The chemical problem at this site on Caenorhabditis elegans vitellogenin-1 (vit-1), a yolk protein precursor, is that greasy and charged groups lie close together. Its strands expose leucine, isoleucine and valine among lysines, glutamates and aspartate, so a binder has to cover nonpolar surface without burying charges that have no partner.

Target sequence: SVCKVQKNQIRTFDDVLYNTPLTTCYSLIAKDCSEEPTFAVLSKKTEKNSEEMIIKVIRGEQEIVAQLQNEEIRVKVDGKKILSEDYSAHQIERLGESDIVIELPEGEVRFDGYTIKTQLPSYSRKNQLCGLCGNNDDESTNEFYTSDNTETKDIEEFHRSYLLKNEECE

The starting binder is an antibody Fv: VH: EVQLVQSGAEVKKPGSSVKVSCKASGGTFSNYAISWVRQAPGQGLEWMGVIIPIFGRANYAQKFQGRVTITADESTSTAYMELSSLRSEDTAVYYCARGKYRGSYFDYWGQGTLVTVSS VL: NFMLTQPHSVSESPGKTVTISCTRSSGSIASYYVQWYQQRPGSAPTTVIYEDNQRPSGVPDRFSGSIDSSSNSASLTISGLKTEDEADYYCQSYDSSTHWVVFGGGTKLTVL

HC and LC mark the binder's heavy and light chains, numbered sequentially rather than by an antibody scheme. All structures here are modelled, and each edit's effect is inferred from the predicted interface rather than measured.

## Candidate 1: HC I54M/R57T

Both edits sit in CDR-H2. The starting design has no reliably modelled pose, so the old residues have no assignable contacts. Predicted binding stays just as poor. A more flexible side chain and the removal of a positive charge leave the placement uncertain, and the start remains the running best.

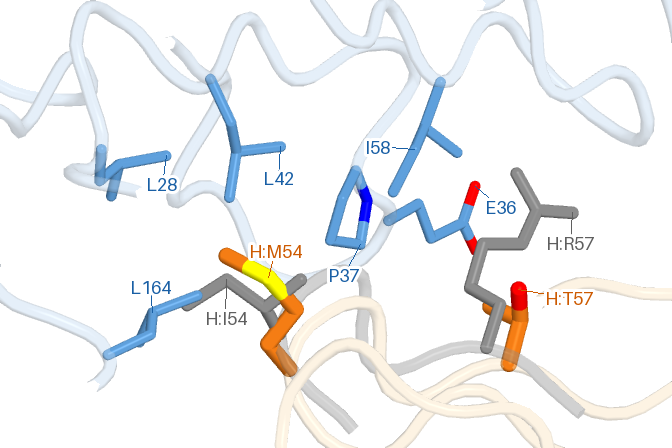
HC I54M/R57T near target Leu28, Pro37, Leu42 and Leu164, with old side chains gray, new ones orange and target residues blue. Only one of the repeated predictions is pictured each time, with dashes for its possible hydrogen bonds; the text counts only contacts that most of the models share.

## Candidate 2: HC R57T/N59R

This pair moves an arginine two places along CDR-H2, again with no known contacts to give up. The prediction is no better. The Fv still finds no definite position, and neither edit is kept.

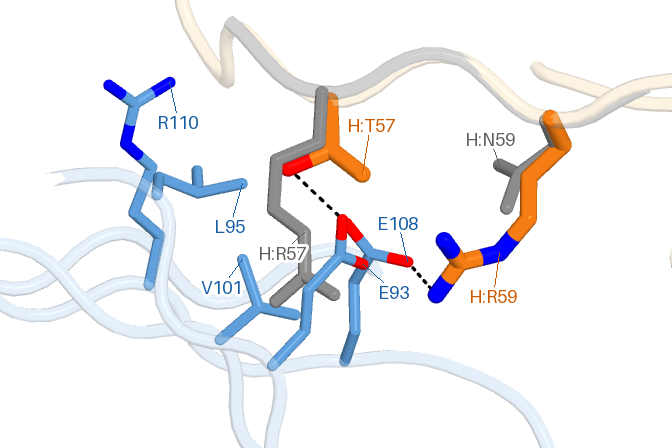
HC R57T/N59R near target Glu93, Leu95, Glu108 and Arg110, with the old binder laid onto the new pose.

## Candidate 3: HC R57T and LC Y32N

The CDR-H2 threonine now comes with a change from tyrosine to the smaller asparagine in CDR-L1. Neither old residue has an established partner. Predicted binding is far stronger, and this becomes the running best.

A defined pose appears, yet HC Thr57 only grazes target Pro37, and LC Asn32 hardly reaches target Lys80. Such light contacts don't explain the gain, which may come from removing an obstructive side chain. Since HC R57T did not rescue the earlier candidates, LC Y32N probably matters, alone or in combination.

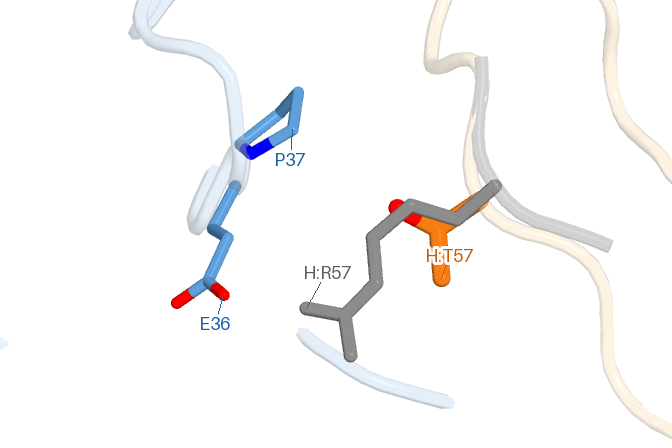
HC R57T beside target Glu36 and Pro37.

## Candidate 4: HC N31D and LC N32Y

HC Asn31 in CDR-H1 rests against target Tyr26 and Leu164, and its backbone hydrogen-bonds to target Lys56. The LC edit restores tyrosine where asparagine brushes target Lys80. The result is a large predicted loss. The pose becomes uncertain, and this pair alone cannot show which edit is responsible.

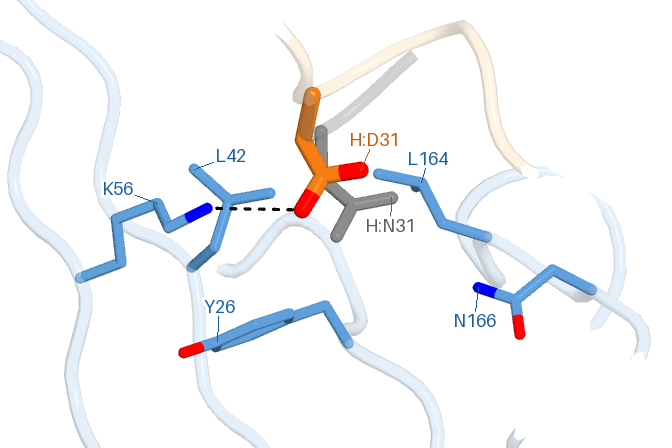
HC N31D among target Tyr26, Lys56 and Leu164.

## Candidate 5: HC I52M and LC N32Y

HC Ile52 in CDR-H2 lies against target Ile58 and Glu63. It becomes methionine, alongside the same LC reversion. Predicted binding is much weaker, with no dependable pose to inspect. Suspicion falls on the shared LC tyrosine.

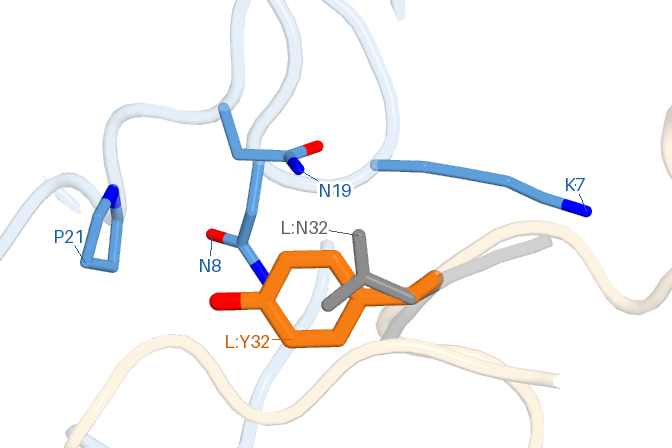
LC N32Y near target Lys7, Asn8, Asn19 and Pro21, with the old binder laid onto the new pose.

## Candidate 6: HC F55W and LC N32Y

HC Phe55 in CDR-H2 nestles against target Pro37, Thr38, Phe39 and Ile58. It grows to tryptophan as LC Tyr32 returns. Another large predicted loss follows, and the placement is again unresolved. The simplest inference is that tyrosine at LC 32 disfavors this pose, which leaves the tryptophan's own effect unknown. Candidate 3 remains the running best.

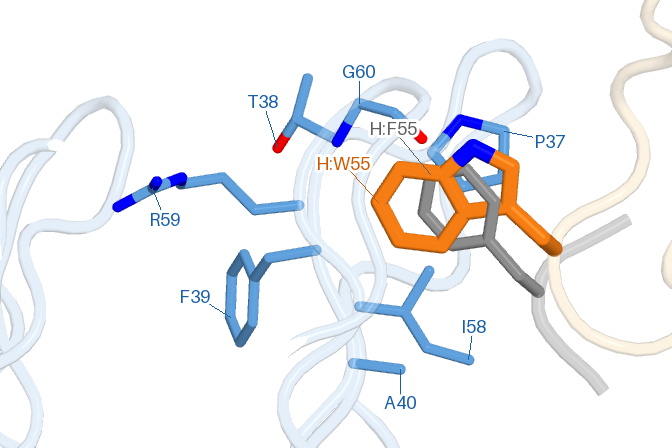
HC F55W beside target Pro37, Thr38, Phe39 and Ile58.

## Candidate 7: HC T28P/N31D/A58P

In CDR-H1, HC Thr28 touches target Leu164 and Lys165, with backbone hydrogen bonds to Lys165 and Asn166. HC Asn31 meets target Tyr26, Lys56 and Leu164, while HC Ala58 in CDR-H2 has no consistent partner. The set gives a slight predicted gain and is carried forward.

HC Asp31 keeps the asparagine's contacts and adds a salt bridge to target Lys56. HC Pro28 lies against target Asn166 and Glu168, and HC Pro58 stays off the interface. Hydrogen bonds form from HC Gly27, Phe55 and Thr57 to target Glu167, Lys31 and Pro37 respectively, while others to target Glu167 and Glu168 disappear.

The salt bridge is a plausible contributor, though no edit is isolated. That aspartate is tolerated here also points toward the LC tyrosine as candidate 4's problem.

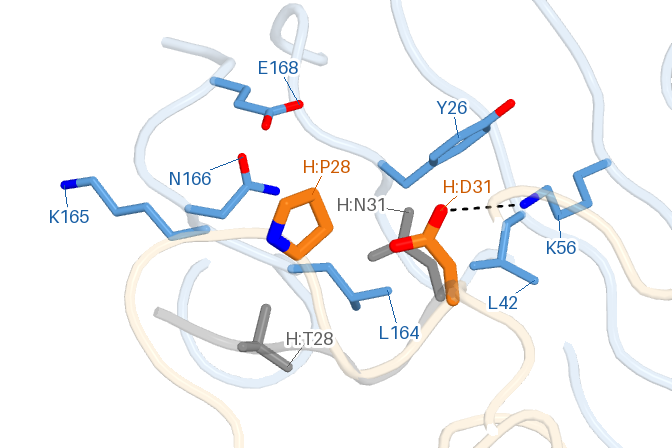
HC T28P/N31D with target Tyr26, Lys56, Leu164, Asn166 and Glu168.

## Candidate 8: HC G26Y/I52L/F55I/R102N

HC Gly26 skims target Glu167, while HC Ile52 and Phe55 both lean on target Ile58. In CDR-H3, HC Arg102 hydrogen-bonds to the backbone of target Gly60 and Glu61. Predicted binding falls sharply.

HC Tyr26 adds little contact, and HC Leu52 no longer reaches target Glu63. HC Ile55 keeps the ring's packing partners but loses the backbone bond to target Lys31. HC Asn102 gives up target Gly60 and bonds to Asp78, and HC Pro28 loses its packing as CDR-H1's contacts shift. A poorer fit across several loops seems likely, but the blame cannot be divided.

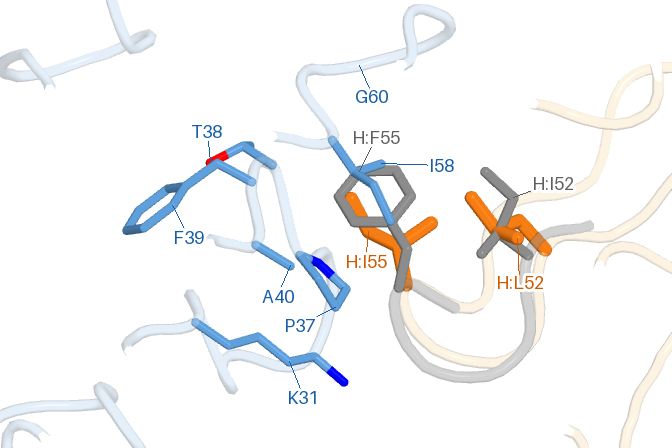
HC I52L/F55I near target Lys31, Pro37, Phe39 and Ile58.

## Candidate 9: HC P28K/D31M/T57K/Y101R

HC Pro28 touches target Asn166 and Glu168, HC Asp31 pairs with target Lys56, and HC Thr57 bonds to the backbone of target Pro37. HC Tyr101 in CDR-H3 lies across target Glu63, Val65, Lys76 and Gly79. The predicted loss is large, and no trustworthy pose survives. Removing an acid and adding three positive charges may be costly near the target's lysines, as may losing the aromatic ring.

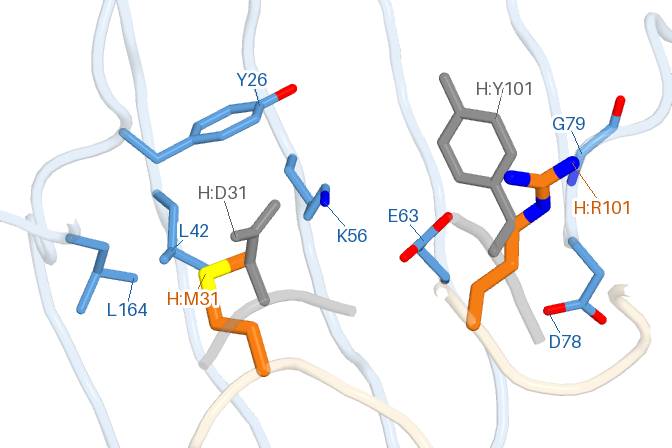
HC D31M/Y101R with target Tyr26, Lys56, Glu63 and Gly79.

## Candidate 10: HC V50S/G99S/Y105A/Y108I

HC Val50 is in CDR-H2 and the other three are in CDR-H3, none in sustained contact with the target. Predicted binding is slightly stronger, making this the running best.

The replacements make no lasting contact either, although HC Phe55 now also reaches target Gly60. The edits may adjust how the loops sit, but the contacts offer no direct explanation.

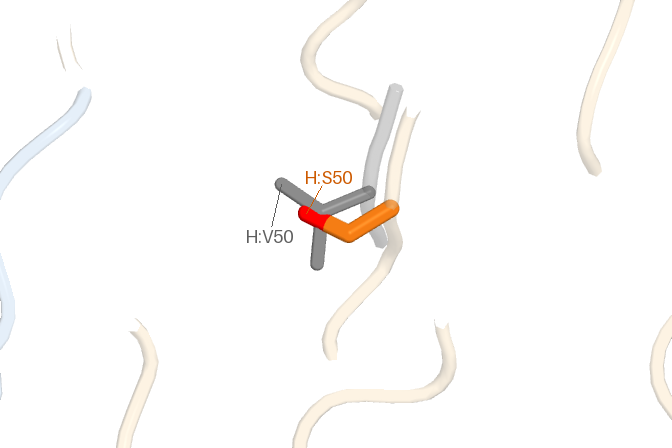
HC V50S, with no target residue close enough to draw.

## Candidate 11: HC P28R

This single edit replaces the proline lying against target Asn166 and Glu168. It brings a slight predicted loss.

HC Arg28 still touches target Asn166 and forms a salt bridge with Glu168. However, HC Gly27 loses its bond to target Glu167, HC Asp31 leaves target Tyr26, and HC Arg102 loses its bond to target Gly60. Proline's restraint on the loop may be worth more than the added charge pair.

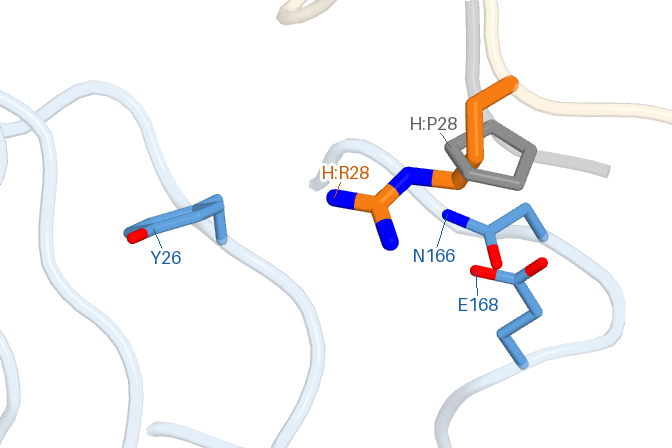
HC P28R beside target Tyr26, Asn166 and Glu168.

## Candidate 12: HC D31T and LC H99K

HC Asp31 engages target Tyr26, Lys56 and Leu164. LC His99 in CDR-L3 sits against target Glu61 and Gln62, hydrogen-bonding to the Glu61 backbone. Predicted binding comes out weaker.

HC Thr31 retains only target Tyr26. LC Lys99 still touches target Glu61 and gains a salt bridge to Asp78, but drops the hydrogen bond and the Gln62 contact. The new charge pair apparently fails to repay these losses, though either edit could dominate.

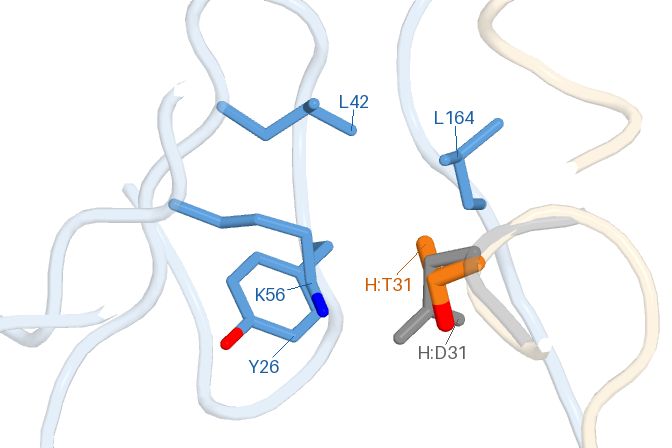
HC D31T among target Tyr26, Leu42, Lys56 and Leu164.

## Candidate 13: HC S50A/S104T

HC Ser50 has no regular target partner, and HC Ser104 in CDR-H3 just brushes target Asp78. Predicted binding is essentially unchanged, so the running best stands.

HC Ala50 stays clear of the target, while HC Thr104 meets target Gly79. That contact may be offset by HC Tyr101 leaving target Lys76 and HC Arg102 losing its bonds to target Gly60 and Glu61.

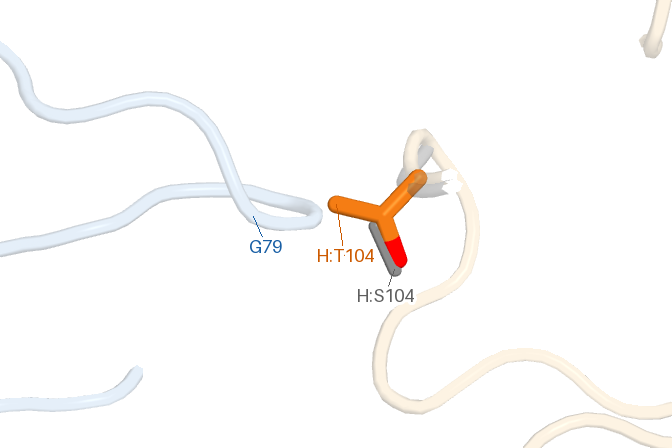
HC S104T next to target Gly79.

## Candidate 14: HC S50A and LC S97N

Neither serine, in CDR-H2 or CDR-L3, holds a contact with the target. The prediction hardly moves, and the edits are not kept. Both replacements also lie outside the interface, which probably explains the tolerance. New contacts from HC Arg102 to target Glu63 and from LC Ser31 to target Lys80 bring no evident benefit.

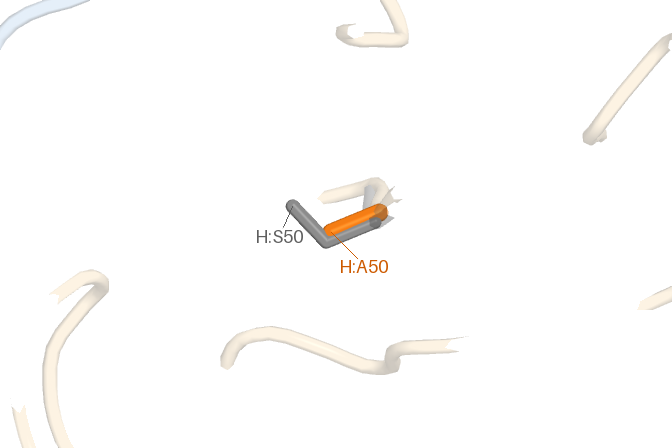
HC S50A, with no target residue near enough to show.

## Candidate 15: HC S50A/I52M

The same alanine accompanies a change to HC Ile52, which touches target Ile58 and Glu63. Predicted binding is slightly weaker.

HC Met52 keeps both partners, but HC Thr57 loses its bond to target Pro37. Because HC S50A appeared in two neutral candidates, methionine is the likelier cause, perhaps supporting the loop less firmly than branched isoleucine. So mild a loss further implicates the LC tyrosine in candidate 5.

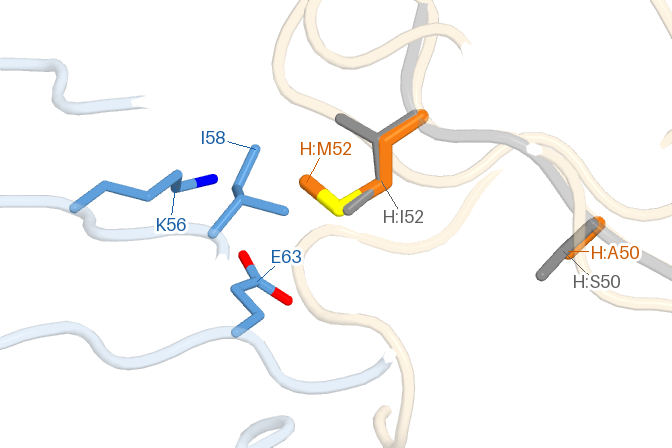
HC S50A/I52M near target Lys56, Ile58 and Glu63.

## What this target wants

Candidate 10 is the best overall, with far stronger predicted binding than the start and a confidently modelled interface. It carries HC T28P/N31D/V50S/R57T/A58P/G99S/Y105A/Y108I and LC Y32N.

Final sequences: VH: EVQLVQSGAEVKKPGSSVKVSCKASGGPFSDYAISWVRQAPGQGLEWMGSIIPIFGTPNYAQKFQGRVTITADESTSTAYMELSSLRSEDTAVYYCARSKYRGSAFDIWGQGTLVTVSS VL: NFMLTQPHSVSESPGKTVTISCTRSSGSIASNYVQWYQQRPGSAPTTVIYEDNQRPSGVPDRFSGSIDSSSNSASLTISGLKTEDEADYYCQSYDSSTHWVVFGGGTKLTVL

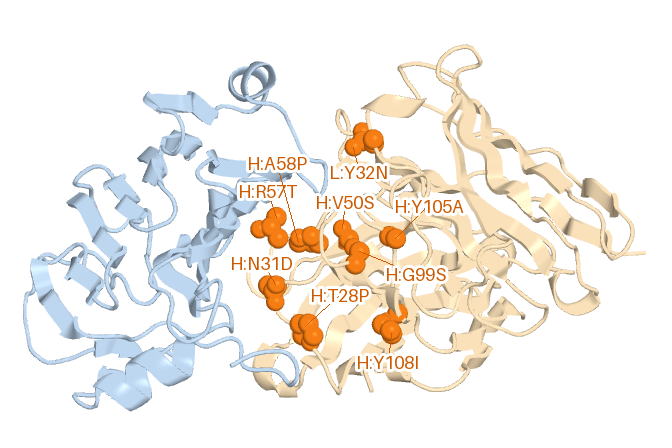
The final complex, with the target pale blue, the binder pale orange and side chains that differ from the start as orange spheres.

The predictions favor a hydrophobic CDR-H2, with HC Ile52 and Phe55 on target Ile58 and HC Ile54 against target Leu28, Leu42 and Leu164. Beside them, the small polar HC Thr57 bonds to the backbone of target Pro37. In CDR-H1, they favor an acid at HC 31 facing target Lys56 and, slightly, proline over arginine at HC 28.

On the other side, the model places the aromatic HC Tyr101 over target Val65 and Lys76. HC Arg102 and LC His99 hydrogen-bond to the target backbone around Glu61, while HC Gly103 and LC Tyr94 hold target Asp78. Most of these preferences rest on contacts and grouped edits rather than isolated changes.

The clearest thing to avoid is tyrosine at LC 32, where every well-defined pose has asparagine. The predictions also discourage trading established packing and backbone hydrogen bonds for positive charges, even when a new salt bridge forms. Small changes at HC 50, HC 104 and LC 97 appear to be tolerated.